# Antibody Fv design against a MafI family immunity protein

The target is a MafI family immunity protein from Pseudomonadota, possibly a single domain of it: MSNFDVIESLFSELAIAAGSELSESERAEIQSFIDVGEYGVALETAVDIYAEEKKIPSAEVVTLIEKLALEMSMEPESVLRRFAA

The starting Fv, numbered sequentially along each chain, is: VH: DVQLQESGPSLVKPSQTLSLTCSVTGDSIDVDFWSWIRKFPGNRLEYMGYVLIPIFPYYNPSLKSRISITRDTSKNQYYLDLNSVTTEDTATYYCANYSGRYWGQGTLVTVSA VL: DIVLTQSPATLSVTPGNSVSLSCRASQSVDYMLHWYQQKSHESPRLLIKYAKTRVSGIPSRFSGSGSGTDFTLSINSVETEDFGMYFCQQFDALDLTFGGGTKLEIK

Structure prediction before any mutation:
């Protein structure tokens, strides 16, 4: 499986794990970045939505965000700190 | 840089609540996930839980009915409360950040009549 | 619960030799596994994060490998300061657990 296939699969899992925590417009915003290959922006946007809207991520969401960061060679700690923004 | 320090009683009686404080310096507790871990006699480690700002705790399922992890951002502290302790809760308690990069020194808590 | 089984429980080594410590998970944890060292009377020290990324300041003789269910911590040319306990820890979404540890001791 290509690295992009893995990343898109993890984003699909993230969408499922997030479920109703994210609105349809929020999901569409994240997906718009995925669709153009801006995966890092998509990930940061997802975390920023949780932080700005004061949504509580499940442990599964947190773990999927870590896995996505690793697949993109981003520092997971830096991505996770965005929850506190 | 970032330093963590546990404080609280070293002796707690059975059936009481164990209450510990972690004081954080060098960073705001608002910028990370913060954890409690304990080490039993015999070198077994147990992850007790963490807290995310504003407040989203993860609790080890084996402790879920007895544990509470809370925070006070004005004091830059977070807390462990463990209810209804028994002698099996005797352990060294550590505070740490979620990534495991920063740990307190640990504090031994003995549960004894 | 995801169970981490570390083997061997005790590993005796002469300084200068190399060793491998095993951590096996009861189900896949992908790369979500850390390795810690804990010497007597000290707090745990993070060595390897996410299976294979060495933490800044950790000597290059430490390396991690593996993914899924089988993980290895390797120490090339063990030094006397390396003796102590080694723990793996996984943090999959619904379960955060430690292995039982491997004691590294002088032969």
């Amino acid at each position: 499986m290509s690295n992009f296939d893995v990343i898109e699969s993890l984003f699909s899992e993230l969408a499922i794990a997030a479920g109703s925590e994210l609105s349809e417009s929020e999901r569409a915003e994240i997906q718009s970045f995925i669709d153009v290959g801006e995966y890092g922006v998509a990930l940061e946007t997802a975390v920023d939505i949780y932080a700005e809207e004061k949504k509580i991520p499940s442990a599964e969401v947190v773990t999927l965000i870590e896995k996505l960061a690793l697949e993109m060679s981003m520092e997971p700690e830096s991505v996770l700190r965005r929850f506190a923004a | 840089d970032v330093q963590l320090q546990e404080s609280g009683p070293s002796l707690v009686k059975p059936s009481q609540t164990l209450s510990l404080t972690c004081s954080v310096t060098g960073d705001s507790i608002d910028v990370d996930f913060w954890s409690w871990i304990r080490k039993f006699p015999g070198n077994r480690l147990e992850y007790m839980g963490y807290v995310l700002i504003p407040i989203f705790p993860y609790y080890n399922p084996s402790l879920k009915s007895r544990i509470s992890i809370t925070r006070d951002t004005s004091k830059n502290q977070y807390y462990l409360d463990l209810n209804s302790v028994t002698t099996e809760d005797t352990a060294t308690y550590y505070c740490a950040n979620y990534s495991g990069r920063y740990w307190g020194q640990g504090t031994l808590v003995t549960v004894s009549a | 619960d995801i169970v981490l089984t570390q083997s061997p429980a005790t590993l005796s080594v002469t300084p200068g030799n190399s060793v491998s410590l095993s951590c096996r998970a009861s189900q896949s944890v992908d790369y979500m596994l850390h390795w810690y060292q804990q010497k007597s009377h000290e707090s745990p020290r993070l060595l390897i994060k996410y299976a294979k990324t060495r933490v800044s300041g950790i000597p290059s003789r430490f390396s991690g490998s593996g993914s899924g269910t089988d993980f290895t911590l390797s120490i090339n040319s063990v030094e006397t300061e390396d003796f102590g306990m080694y723990f793996c820890q996984q943090f999959d979404a619904l379960d955060l657990t430690f292995g039982g540890g491997t004691k590294l001791e002088i032969k």

All structures and binding outcomes here are computed predictions, not measurements.

## 1. Light D92W

Next to the running best, the light D92W variant is predicted to bind far worse. Light Asp92, in CDR-L3, forms a salt bridge with target Lys67, and with tryptophan there the complex cannot be modelled reliably. The lost charge, the added bulk or both may be responsible. The starting design stays.

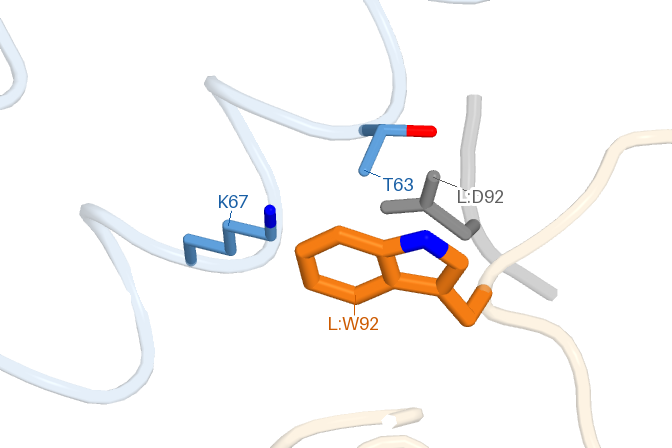
Light D92W beside target Thr63 and Lys67, with the old side chain gray, the new one orange and target residues blue. Here and below, any dashes link polar atoms that lie close in one sampled model; the text goes by what most predictions agree on, which may be fewer bonds.

## 2. Heavy D30E

With heavy D30E introduced, predicted affinity holds steady. Aspartate and glutamate at this CDR-H1 position both only graze target Ala84, so the longer acid appears to find no partner. Nearby contacts aside, light Leu94 takes over from light Ala93 against target Glu60. The mutation is not kept.

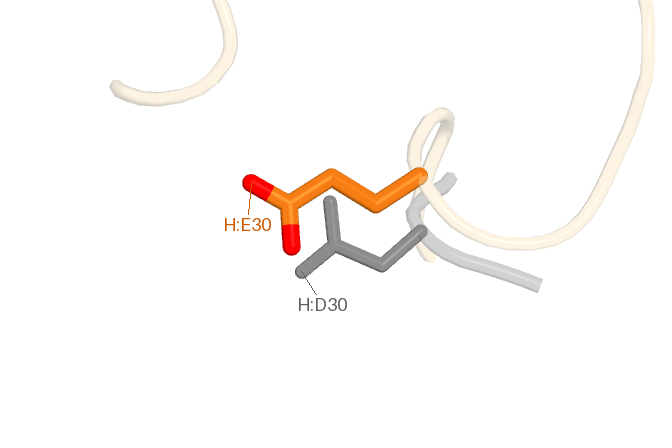
Heavy D30E, with no target residue close enough to draw.

## 3. Heavy F33V

In the presence of heavy F33V, predicted binding appears diminished. Heavy Phe33, in CDR-H1, rests against target Val62, Leu80 and Phe83, a hydrophobic patch well suited to an aromatic ring. Valine is probably too short to cover it, although the variant's pose is too uncertain to confirm this. Phe33 stays.

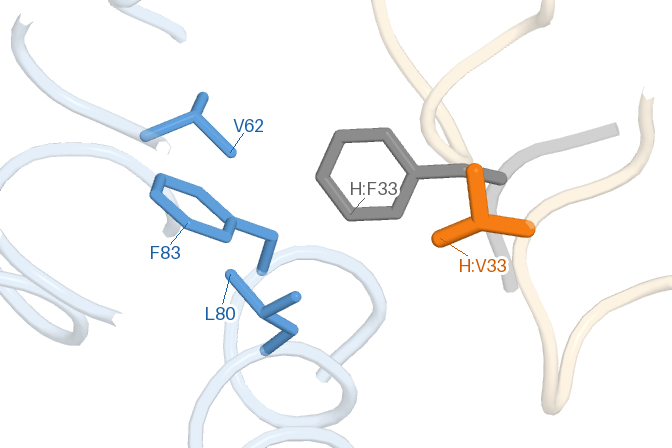
Heavy F33V beside target Val62, Leu80 and Phe83.

## 4. Heavy D27W + light M32K

The heavy D27W + light M32K variant is predicted to bind far worse than the running best, and has no dependable docked structure. Heavy Asp27, in CDR-H1, pairs with target Arg81, while light Met32, in CDR-L1, lies against target Thr63, Glu66 and Lys67. Tryptophan gives up the charge pair, and lysine may be repelled by Lys67. Either could be at fault, and both are dropped.

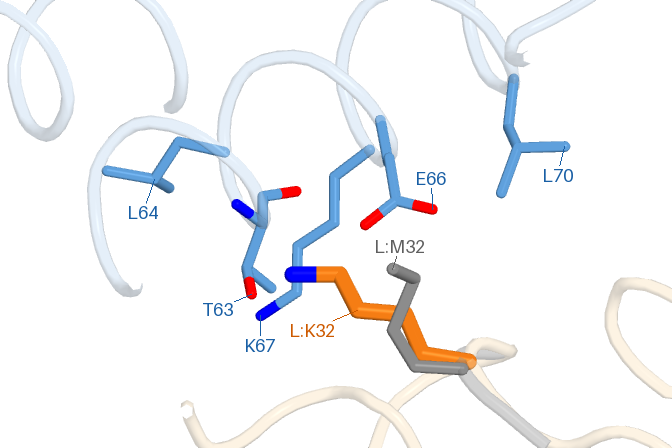
Light M32K, laid onto the earlier design's pose, with target Thr63, Leu64, Glu66, Lys67 and Leu70.

## 5. Light Y31F

With light Y31F introduced, computed affinity is about the same. Light Tyr31, in CDR-L1, brushes target Leu70 and Glu71, whereas phenylalanine brushes only Leu70. The hydroxyl seems to contribute little at this edge of the interface. The running best is unchanged.

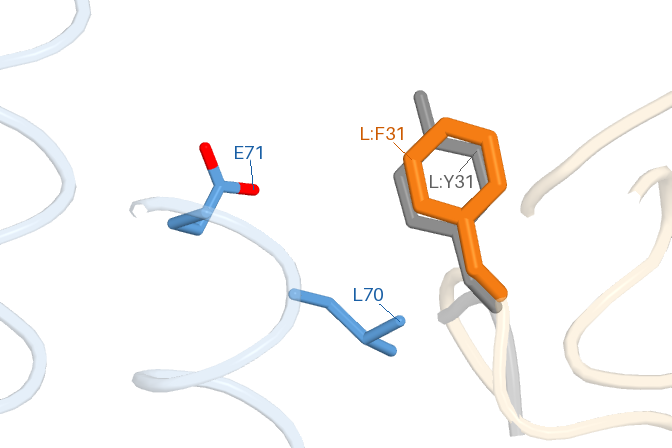
Light Y31F beside target Leu70 and Glu71.

## 6. Heavy S99Y

In the presence of heavy S99Y, modelled binding appears unaffected. Heavy Ser99, in CDR-H3, touches target Glu77, and tyrosine extends to Leu80 as well. However, heavy Tyr98 loses target Leu80, heavy Phe33 loses Val62 and light Ala93 loses Glu60. The ring seems to redistribute packing with no net benefit, and Ser99 stays.

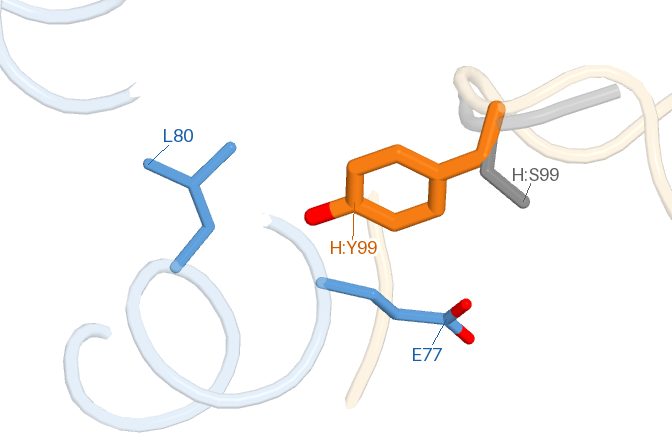
Heavy S99Y beside target Glu77 and Leu80.

## 7. Light F91R

Next to the running best, the light F91R variant is predicted to bind better. Light Phe91, in CDR-L3, packs against target Glu66, while arginine only skims Thr63 and Glu66. Light Leu94 gains target Ala59, but heavy Tyr98's packing against Glu66, light Ala93's contact with Glu60 and light Lys49's salt bridge to Glu77 are lost.

These contacts do not readily explain the gain. A positive charge plausibly suits the acidic Glu66 better than a nonpolar ring, even without a salt bridge in this model. This candidate becomes the running best.

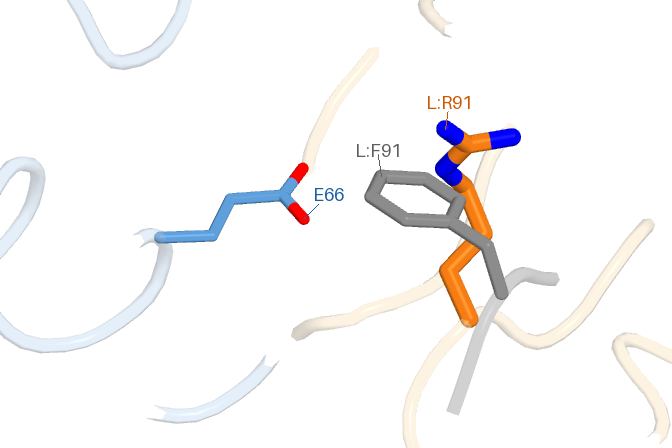
Light F91R beside target Glu66.

## 8. Heavy D30S

With heavy D30S introduced, predicted affinity holds steady. Serine makes the same glancing contact with target Ala84 as aspartate, which suggests that this CDR-H1 position does not need a charge. The mutation is not carried forward.

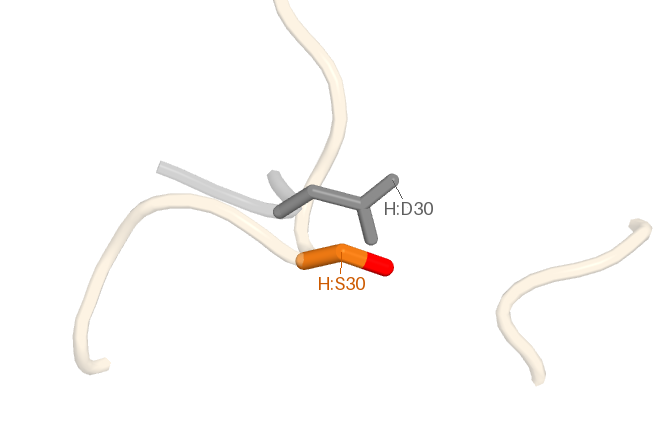
Heavy D30S, with no target residue near enough to show.

## 9. Heavy L52P + light Y50W

In the presence of heavy L52P + light Y50W, predicted binding appears greatly diminished. Heavy Leu52, in CDR-H2, contacts target Pro57 and Phe83, and proline keeps no lasting contact. In CDR-L2, tryptophan preserves light Tyr50's packing against target Leu70 and Pro76 but loses its hydrogen bond to Glu66. Heavy Tyr98's hydrogen bond and light Met32's packing with Glu66 disappear too.

Both hydrophobic and polar contacts suffer, so the loss cannot be assigned to one mutation. Neither is kept.

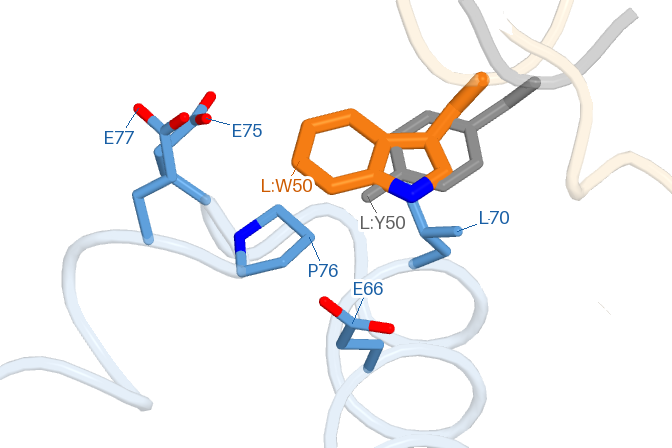
Light Y50W with target Glu66, Leu70, Glu75, Pro76 and Glu77.

## 10. Heavy S99L + light D30Q

The heavy S99L + light D30Q variant is predicted to bind worse than the running best. Leucine reaches target Leu80 and still touches Glu77, but cannot make the hydrogen bond that heavy Ser99 now forms with Glu77. In CDR-L1, glutamine reduces light Asp30's salt bridge with target Lys67 to a faint contact. These polar losses probably outweigh a new salt bridge from light Arg91 to target Glu66, though their shares are unknown. Both mutations are dropped.

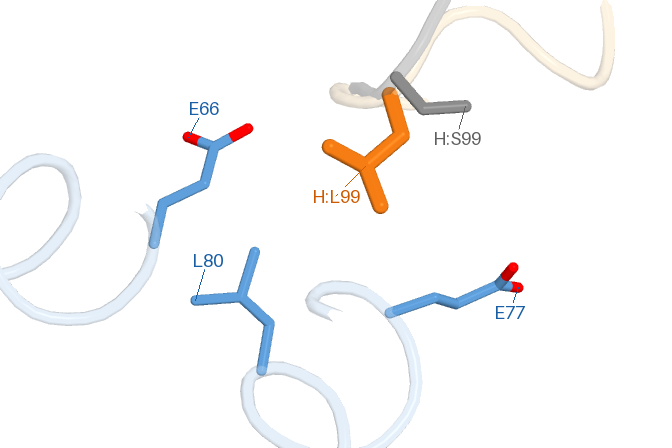
Heavy S99L with target Glu66, Glu77 and Leu80.

## 11. Heavy L52F + light L94P

With heavy L52F + light L94P introduced, predicted affinity rises. Heavy Phe52 keeps leucine's contacts with target Pro57 and Phe83, and light Pro94, in CDR-L3, adds target Glu60 to the existing contact with Ala59. Light Arg91 forms a salt bridge with target Glu66 and light Asp92 packs against Lys67, while heavy Tyr98 loses its hydrogen bond to Glu66.

The aromatic ring may fit the hydrophobic surface better, and proline may stiffen its loop, but neither is tested alone. Both enter the running best.

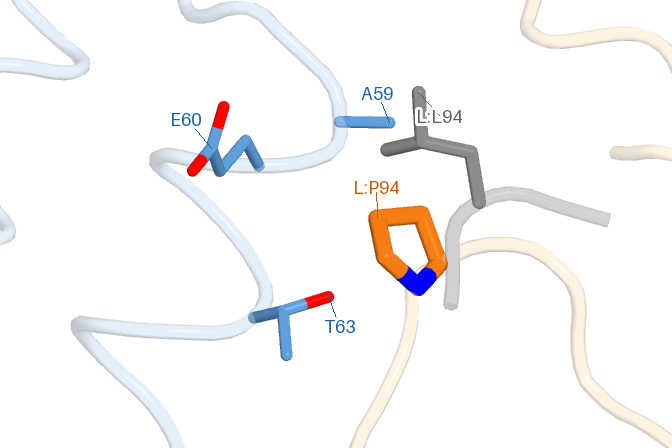
Light L94P beside target Ala59, Glu60 and Thr63.

## 12. Heavy F33I

In the presence of heavy F33I, computed binding appears diminished. Isoleucine only grazes target Val62 and Leu80 and no longer reaches Phe83, and light Asp92 loses its packing against target Lys67. Together with the valine result, this suggests that hydrophobicity is not enough and that the patch needs the reach or flat face of a ring. Phe33 stays.

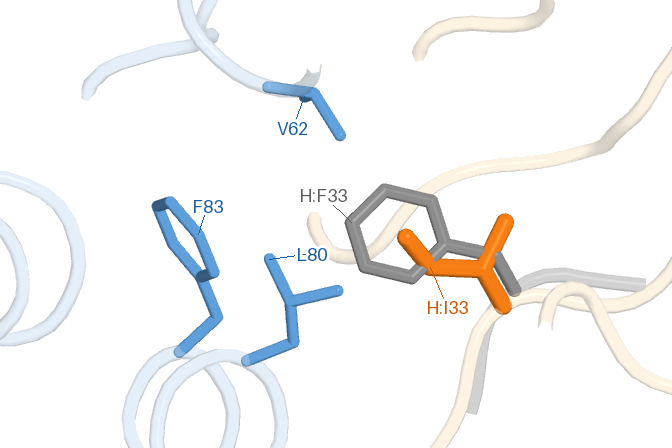
Heavy F33I beside target Val62, Leu80 and Phe83.

## 13. Light D95L

Next to the running best, the light D95L variant is predicted to bind far better. Neither residue at this CDR-L3 position holds a persistent contact with the target, and the only other difference is that light Asp92 stops packing against target Lys67. The contacts therefore do not explain the result. Removing a negative charge may ease the approach to an acidic target, or leucine may help shape the loop. This candidate becomes the running best.

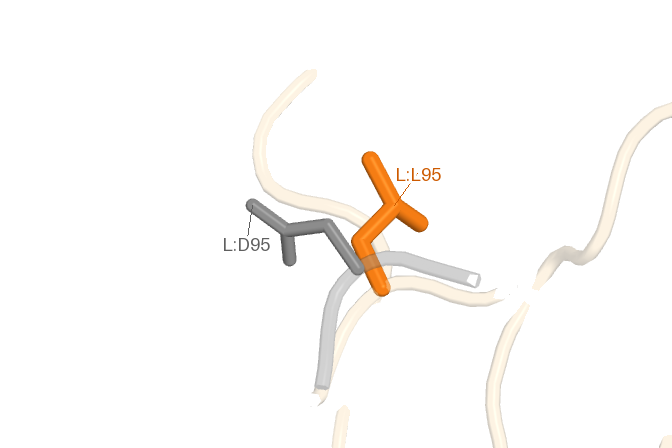
Light D95L, with no target residue close enough to draw.

## 14. Light D92L + A93L

With light D92L + A93L introduced, predicted affinity falls sharply. Light Leu92 lies against target Lys67 but cannot form aspartate's salt bridge. Light Leu93 contacts target Ala59, where alanine only brushed Thr63, and light Tyr31 gains packing with target Leu70 and a hydrogen bond to Glu71.

The added contacts do not compensate. Given the D92W result, losing the acid is the likeliest cause, although Leu93 may contribute. Neither mutation is kept.

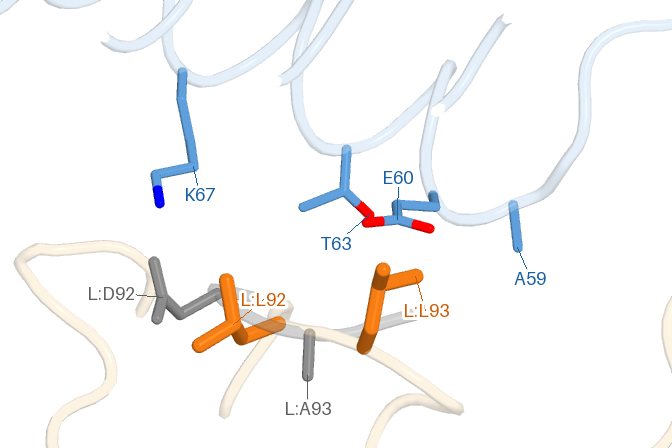
Light D92L + A93L with target Ala59, Glu60, Thr63 and Lys67.

## 15. Light T53Q + A93S

In the presence of light T53Q + A93S, modelled binding appears unaffected. In CDR-L2, glutamine just reaches target Leu70, where threonine has no stable contact. Serine at light 93 skims target Thr63 as alanine does. Both changes seem too peripheral to matter, and the running best stands.

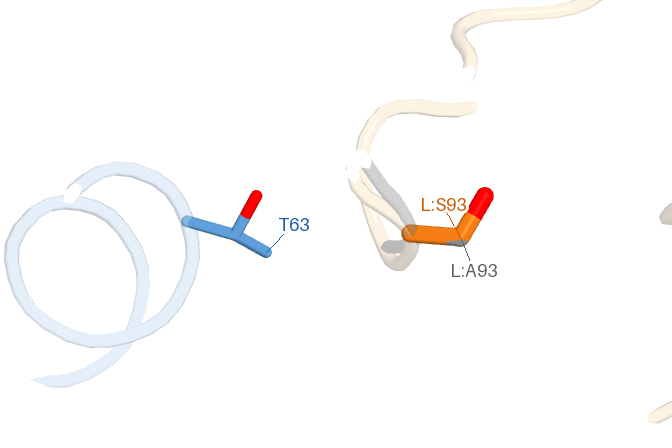
Light A93S beside target Thr63.

## 16. Heavy V31N

The heavy V31N variant is predicted to bind about as well as the running best. Heavy Val31, in CDR-H1, rests against target Arg81, while asparagine only brushes Arg81 and Ala84. Heavy Asp32 gains a salt bridge to Arg81, which may offset the looser packing. Val31 stays.

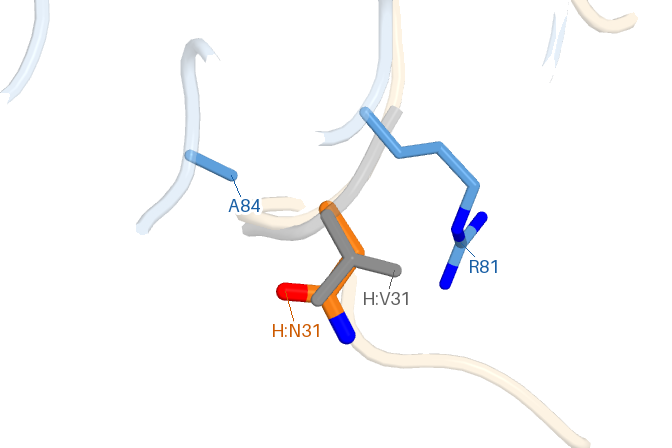
Heavy V31N beside target Arg81 and Ala84.

## 17. Heavy D30E

With heavy D30E introduced into the current running best, predicted affinity again holds steady. Either acid makes only marginal contact with target Ala84, consistent with a tolerant position at the rim. The mutation is not kept.

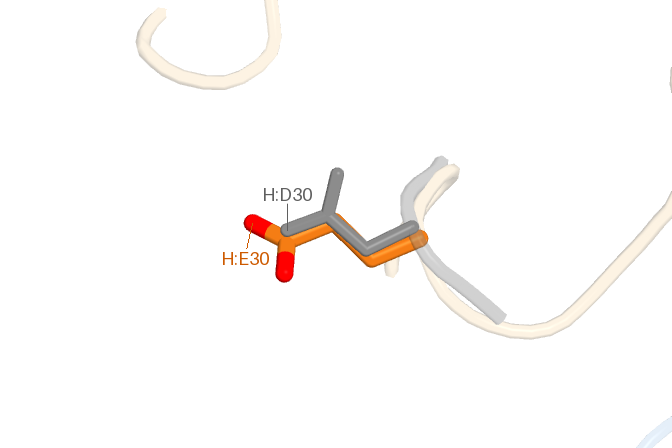
Heavy D30E, with no target residue near enough to show.

## The final design and what the target favors

The best design overall is candidate 13, which carries heavy L52F and light F91R + L94P + D95L. It is predicted to bind far better than the start, with a confidently modelled interface.

Its sequence is: VH: DVQLQESGPSLVKPSQTLSLTCSVTGDSIDVDFWSWIRKFPGNRLEYMGYVFIPIFPYYNPSLKSRISITRDTSKNQYYLDLNSVTTEDTATYYCANYSGRYWGQGTLVTVSA VL: DIVLTQSPATLSVTPGNSVSLSCRASQSVDYMLHWYQQKSHESPRLLIKYAKTRVSGIPSRFSGSGSGTDFTLSINSVETEDFGMYFCQQRDAPLLTFGGGTKLEIK

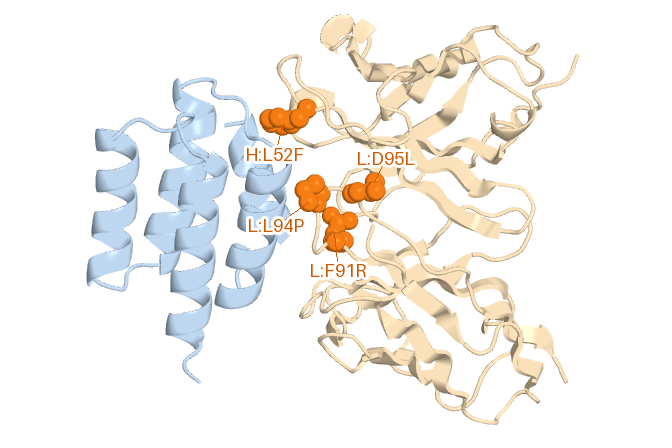
The final complex, with the target pale blue, the binder pale orange and side chains that differ from the start as orange spheres.

The predictions favor aromatic coverage of the target's hydrophobic surface. Heavy Phe33 covers target Val62 and Phe83, heavy Phe52 also meets Phe83, and heavy Tyr98 lies against Val62 and Leu80. Phe33 has the clearest support, since both smaller replacements lower predicted binding.

They also favor matched charges and hydrogen bonds. Target Lys67 takes the acids light Asp30 and Asp92, while target Glu66 takes the base light Arg91 and the hydroxyl of light Tyr50. Heavy Asp27, heavy Ser99 and light Lys49 partner target Arg81, Glu77 and Glu75, respectively, though their individual value is not established. In CDR-L3, leucine is strongly favored over aspartate at light 95 despite making no lasting contact, and Pro94 is supported only together with heavy Phe52.

The changes to avoid are shrinking heavy Phe33, replacing light Asp92 with a hydrophobic residue and, on the weaker evidence of paired mutations, giving up the other polar partners or placing proline at heavy 52. The substitutions tried at heavy 30 and 31, light 31 and light 53 offer no predicted gain.